Scientist: This site on the Escherichia coli ferredoxin-type protein NapG mixes hydrophobic side chains with charged ones and exposed loop backbone. How does a binder cover the greasy parts while satisfying the polar groups beside them?

The target is SGVRLRPPGAINENAFASACVRCGQCVQACPYDTLKLATLASGLSAGTPYFVARDIPCEMCEDIPCAKVCPSGALDREIESIDDARMGLAVLVDQENCLNFQGLRCDVCYRECPKIDEAITLELERNTRTGKHARFLPTVHSDACTGCGKCEKVCVLEQPAIKVLPLSLAKGELGHHYRFGWLEGNNGKS

The starting minibinder, 66 residues long, is PSLRERFLAAFAEVKEELGISEEDYEDVAALVREAQKDSDEAMRSYLNTLAGILPDWFRIAFDRAQ

Folding the sequences together gives this model.
Amino acid sequence: SGVRLRPPGAINENAFASACVRCGQCVQACPYDTLKLATLASGLSAGTPYFVARDIPCEMCEDIPCAKVCPSGALDREIESIDDARMGLAVLVDQENCLNFQGLRCDVCYRECPKIDEAITLELERNTRTGKHARFLPTVHSDACTGCGKCEKVCVLEQPAIKVLPLSLAKGELGHHYRFGWLEGNNGKS
Amino acid sequence: PSLRERFLAAFAEVKEELGISEEDYEDVAALVREAQKDSDEAMRSYLNTLAGILPDWFRIAFDRAQ
């Protein structure tokens, strides 16, 4: 199993379980079978909606049907654009195993990102001594990443090198870059 | 014990000491447990990367495991 993420428009996790009325309308509204209801094993979260990016990621529906049907506001129907969703943050957790950090030319996470060139870029890193063996490093931009999970789903490794984490676990604020552990020194990140 | 095993043991202690939520604990423990790292050297590199991503209590557990 993997990290459980809330549907687009979800309010802060500390309020989510108490706001959700466990009606299941969002799961039924999702056209891609992305959303599931948590089982009784989930304790206080039982009956609440979630998805697992590696299983079936969010397709970022423009009309946001899951949030539109929420009766309680646990999913905020006032979200103006699916691009404003913050389901989580994609982070390159395993740079050693990522093929690009090994010098290969993988671009699958980049190509499949719905916010390509905004939420994810390929940043050139050159060998300054020779100018050869350049690496194109996947770089996630937290201010644009919605946390949809398509990058995690399509990673070619058995254990994905890029994973979507809940915002509570992703160190740093929105608008910061995550590079090398995605820390940008000039943006107040080390 | 391997660095993986030492980390997981230290992290269980830190969880109780700092009151880390069960959900956050399980998510992070799984990242470490399931990682395909075959040596302490590979695991150390991976844990260093995670310490730059995850909350400060991750570094506390990592330092304790070393």

Colleague: We can compare replacements, each made on the running best. Structures and outcomes alike come from computation, not from an assay.

Scientist: Binder Trp57, in helix 4, rests on target Leu169. With W57K, would the binder hold on more firmly?

Colleague: No, about as firmly, by prediction, so the start stays. Lys57 finds no steady partner, suggesting that the ring's contact is dispensable.

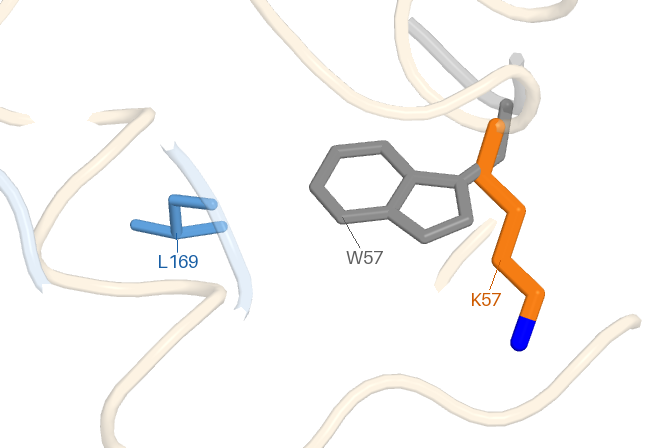
W57K beside target Leu169, with the old side chain gray, the new one orange and target residues blue. Only one of the repeated predictions is pictured each time, with dashes for its possible hydrogen bonds; some don't hold up in repeat predictions, and the text doesn't count them.

Scientist: Binder Glu34 grazes target Ser1 and Gln159, Thr49 meets target Gln95, Ile53 covers target Val91 and Val93, and Asp56 pairs with target Lys171. Does E34H+T49M+I53Y+D56Y improve binding?

Colleague: No, predicted binding declines sharply. Met49 and Tyr53 reach more of the target, but Tyr53 leaves target Val93 and Tyr56 loses the salt bridge. Either loss might matter, but neither is isolated.

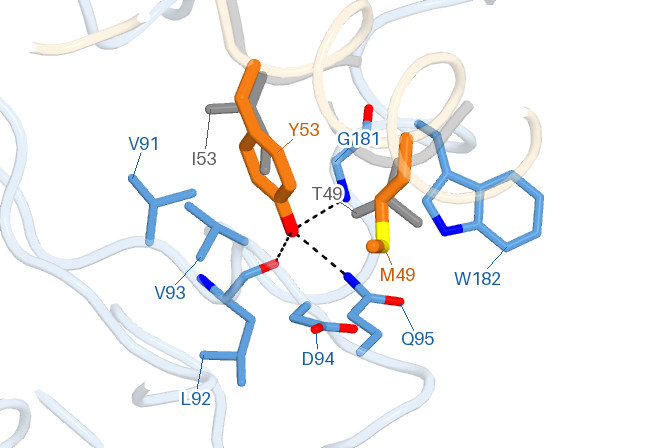
I53Y and T49M among target Val91, Val93, Gln95 and Trp182.

Scientist: Binder Asp27, in helix 2, lies against target Val3. Does D27N make a weaker binder?

Colleague: Not weaker; slightly stronger, in fact, as modelled, and it becomes the running best. Asn27 keeps that contact and hydrogen-bonds to the backbone of target Arg4, plausibly because an amide can donate a hydrogen bond where a carboxylate cannot.

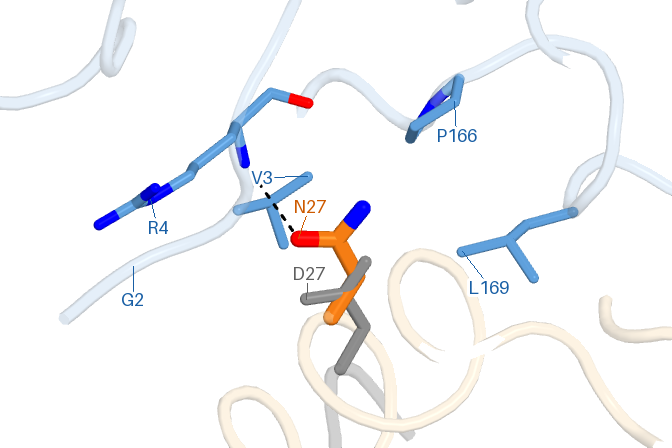
D27N beside target Val3 and Arg4.

Scientist: Binder Leu31, a turn along, touches target Val3, Lys163 and Leu165. Would L31Y hold more firmly?

Colleague: No, the expected hold is about the same, so leucine stays. Tyrosine meets the same partners, apparently gaining little from its bulk.

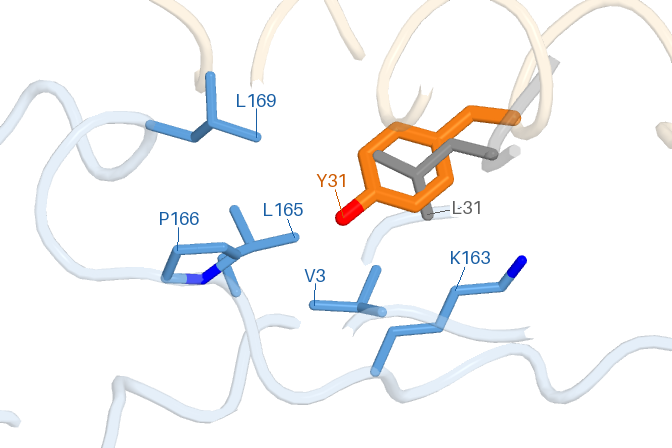
L31Y among target Val3, Lys163 and Leu165.

Scientist: Binder Thr49, in helix 3, only brushes target Val93. Does T49V improve on the running best?

Colleague: No, computed binding is on a par, and threonine remains. Valine settles against target Val93 and Trp182, but contacts lost elsewhere may offset that.

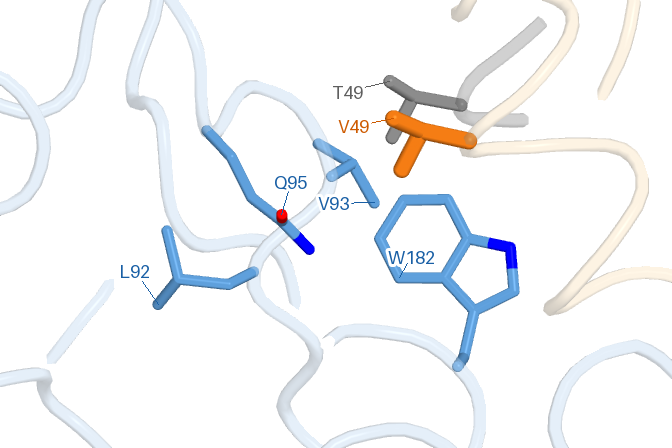
T49V near target Val93 and Trp182.

Scientist: Binder Asp24 hydrogen-bonds to target Ser168, and Glu34 to the backbone of target Gly2. Binder Gln36 lies against target Glu158 and Gln159, and Leu50 against target Val93. Does D24R+E34N+Q36K+L50V weaken binding?

Colleague: Yes, it is predicted to be much weaker. Lys36 gains a salt bridge with target Glu158 and Arg24 keeps its partners, but Asn34 loses the backbone bond and the shorter Val50 scarcely reaches target Val93. Looser packing may contribute, though no single replacement can be blamed.

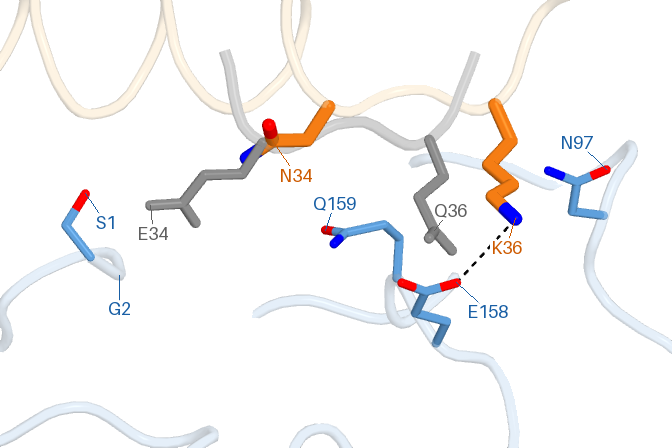
Q36K and E34N near target Gly2, Glu158 and Gln159.

Scientist: Binder Glu23, in helix 2, hydrogen-bonds to target Ser45 and sits near the like charge of target Glu13. Would E23Q grip more firmly?

Colleague: No, the modelled grip is much as before, and it is set aside. Gln23 removes the like-charge pairing and bonds to target Arg6 instead, so that repulsion seems a minor burden.

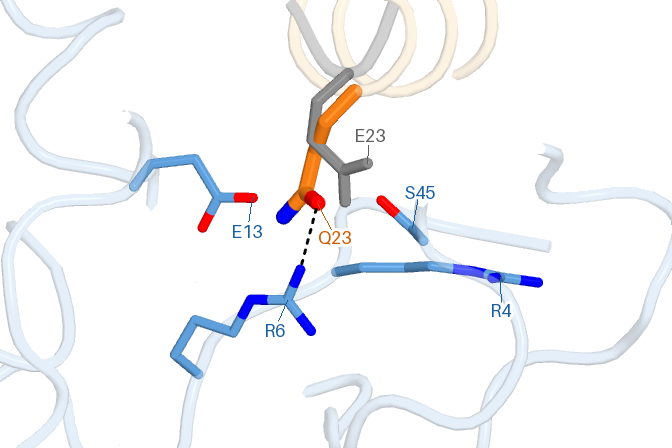
E23Q near target Arg6, Glu13 and Ser45.

Scientist: Binder Ala30, also in helix 2, touches target Gly2. Does A30V improve binding?

Colleague: Yes, predicted binding improves, making this the running best. Val30 covers both target Gly2 and Val3, so its extra reach probably helps.

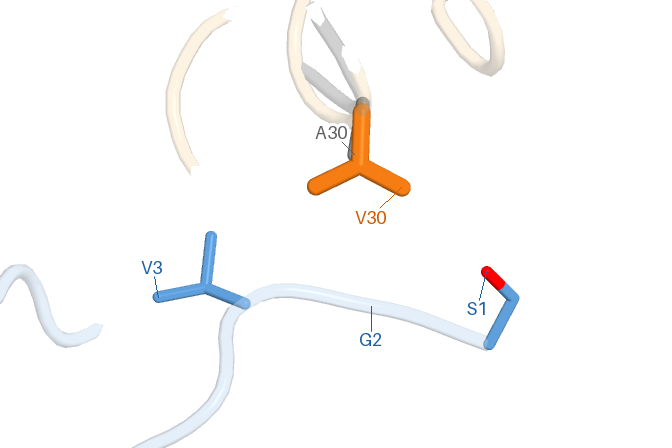
A30V beside target Ser1, Gly2 and Val3.

Scientist: With binder Val30 now on target Gly2 and Val3, does V30N weaken binding?

Colleague: Not weaker, just equivalent by prediction, so valine stays. Asn30 trades that packing for a hydrogen bond to target Ser1. Either way of engaging this loop appears to serve.

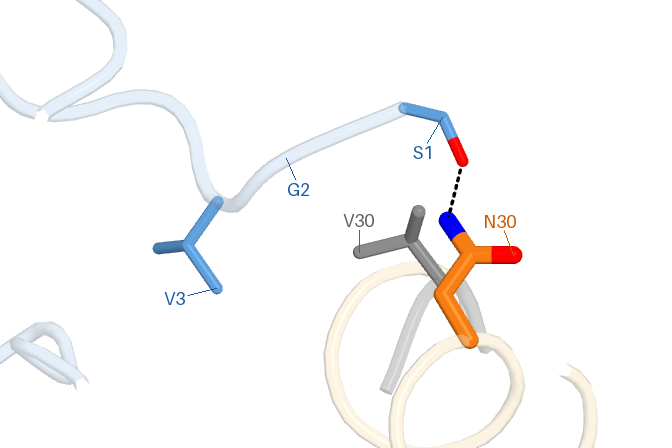
V30N beside target Ser1, Gly2 and Val3.

Scientist: Binder Val30 covers that loop, Glu34 bonds to target Ser1, Ile53 sits on target Val91 and Val93, and Trp57 on target Leu169. Would V30Y+E34L+I53D+W57F hold more firmly?

Colleague: No, far less firmly, as computed. Tyr30 keeps its partners, Leu34 loses its bond, and Phe57 hardly reaches target Leu169. Asp53 gains hydrogen bonds but leaves target Val93 and puts a charge against target Val91. Stripping water from that carboxylate could be costly, although the trial cannot separate the causes.

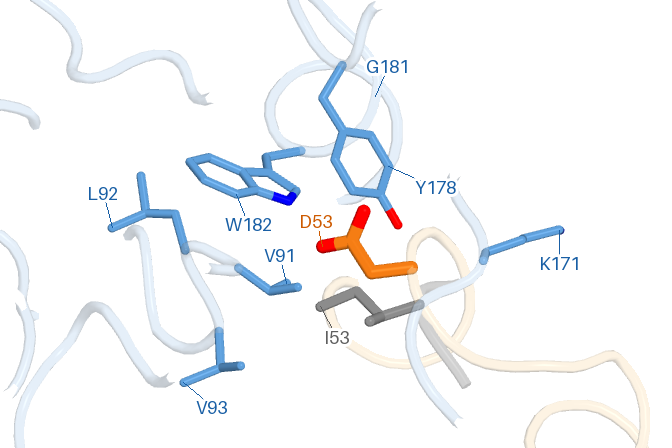
I53D among target Val91, Val93, Tyr178 and Trp182.

Scientist: Binder Leu54, in the loop after helix 3, leans on target Leu169. Does L54M improve binding?

Colleague: No, expected binding is on a par, leaving the running best unchanged. Methionine keeps the contact and adds a backbone hydrogen bond to target Lys171. Either hydrophobic side chain seems adequate.

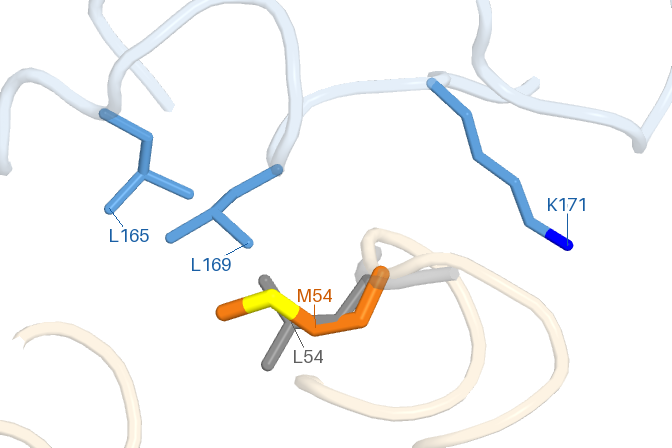
L54M near target Leu165, Leu169 and Lys171.

Scientist: Its neighbour, binder Pro55, also touches target Leu169. Does P55F make a weaker binder?

Colleague: Yes, a far weaker one, by prediction. Yet Phe55 contacts target Ser168 and Leu169 and makes a backbone hydrogen bond with the latter. These contacts don't explain the drop; perhaps proline's rigidity shapes the loop.

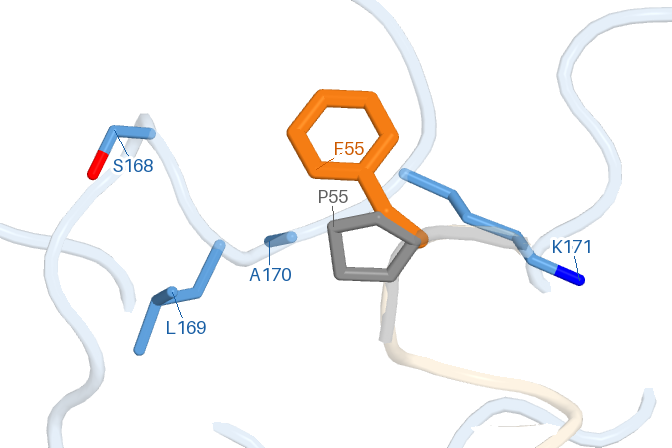
P55F beside target Ser168 and Leu169.

Scientist: Binder Gly52, in helix 3, is just within reach of target Lys171. Would G52E tighten the hold?

Colleague: No, the computed hold is about the same, so glycine stays. Glu52 makes a backbone hydrogen bond to target Tyr178 but no salt bridge, so its charge seems to add little.

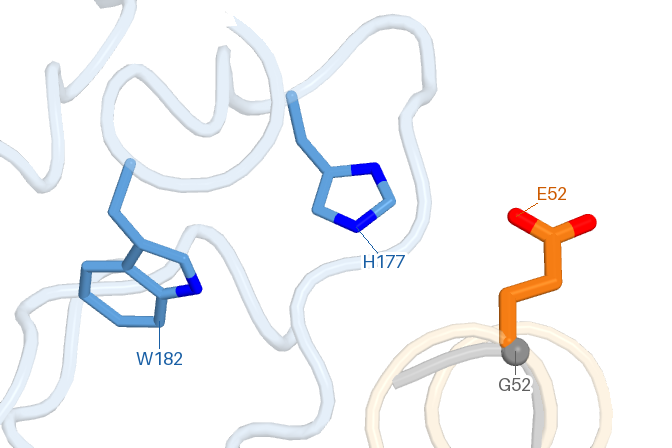
G52E near target His177 and Trp182.

Scientist: Binder Asn27 touches target Val3 and bonds to the backbone of target Arg4. Does N27E improve binding?

Colleague: No, modelled binding declines steeply. Glu27 keeps the packing but loses the bond. Both acids trail asparagine, which suggests that negative charge suits this spot poorly, especially on a longer side chain. The bond alone is unlikely to explain it, since L31Y and V30N lose it without penalty.

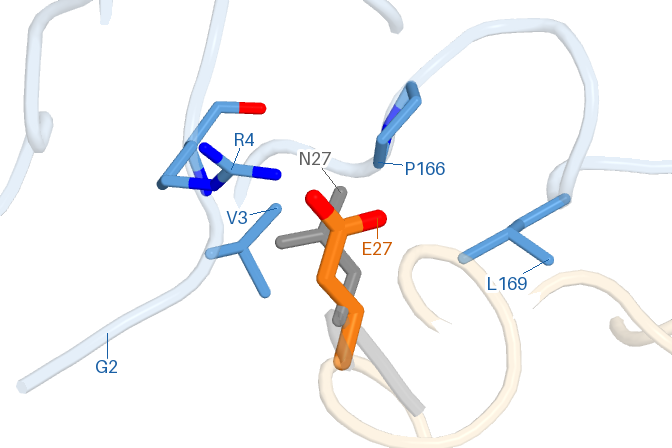
N27E beside target Val3 and Arg4.

Scientist: Binder Glu23 now pairs with target Arg6 while touching target Glu13. Binder Val28 and Leu54 meet target Leu169, and Gln36, in a loop, hydrogen-bonds to target Glu158. Does E23P+V28T+Q36K+L54M weaken binding?

Colleague: Not weaker; slightly stronger by prediction, and all four enter the running best. Pro23 touches target Glu13 without a like charge, and Lys36 forms a salt bridge with target Glu158. Met54 stays on target Leu169, while Thr28 only skims it. Better charge matching is plausible, but no replacement earns the credit alone.

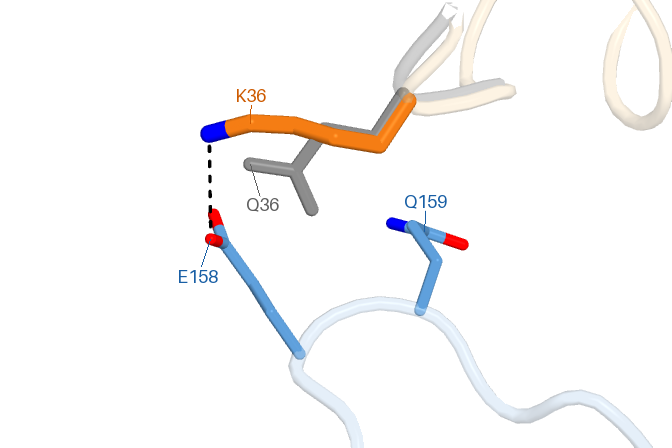
Q36K beside target Glu158 and Gln159.

Scientist: Binder Pro55 now rests on target Leu169 and Lys171. Would P55L hold more firmly?

Colleague: No, less firmly, as modelled. Leu55 shifts to target Ala170 and makes a backbone bond with target Leu169. As with phenylalanine, that bond may not repay the loss of proline's constraint.

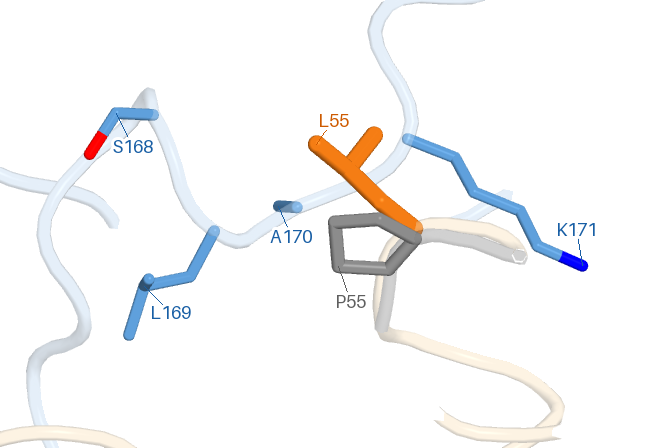
P55L near target Leu169, Ala170 and Lys171.

Scientist: Binder Pro23 lies against target Glu13. Does P23V improve binding?

Colleague: No, predicted binding is on a par, so proline remains. Valine makes the same contact, suggesting that this position has no special need for the ring.

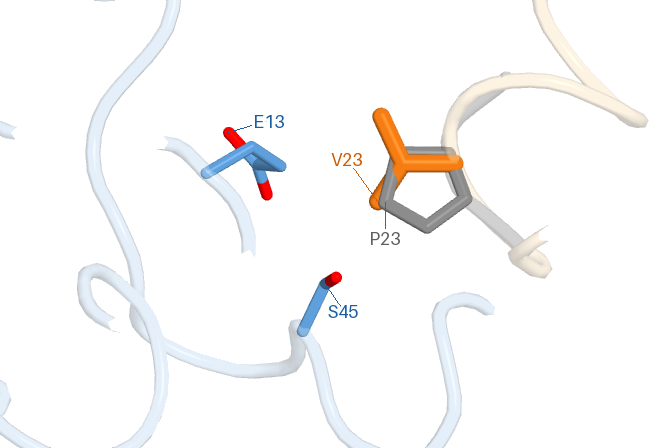
P23V near target Glu13 and Ser45.

Scientist: Which design is best overall?

Colleague: The one carrying E23P+D27N+V28T+A30V+Q36K+L54M. It is predicted to bind far better than the start, with a confidently modelled interface.

Its sequence is PSLRERFLAAFAEVKEELGISEPDYENTAVLVREAKKDSDEAMRSYLNTLAGIMPDWFRIAFDRAQ

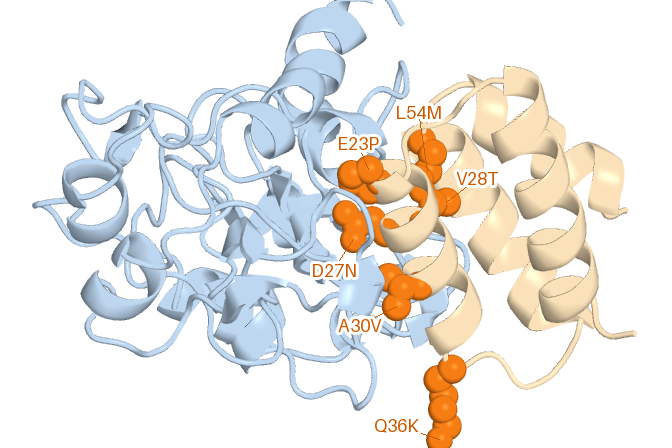
The final complex, with the target pale blue, the binder pale orange and side chains that differ from the start as orange spheres.

Scientist: What does this target want from a binder?

Colleague: Along target Gly2, Val3 and Arg4, the predictions favor a neutral amide at binder position 27 and more reach than alanine at 30, where valine and asparagine do comparably. They also favor proline at 55, against target Leu169 and Lys171. Single replacements support all three preferences.

The favored design covers target Val91 and Val93 with hydrophobic binder residues, including Leu50 and Ile53, and target Leu169 with methionine at 54, where leucine also serves. Binder Lys36 and Lys37 pair with target Glu158 and Asp94. The case for 36, 50 and 53 rests on contacts and combined replacements, and that for 37 on contacts alone. Binder positions 23, 31, 49, 52 and 57 tolerate the single replacements tried.

The predictions argue against acids at 27 and bulky hydrophobic replacements for Pro55, and more tentatively against shrinking Leu50 or putting a charge or an aromatic ring at 53. Extra contacts alone do not ensure better predicted binding.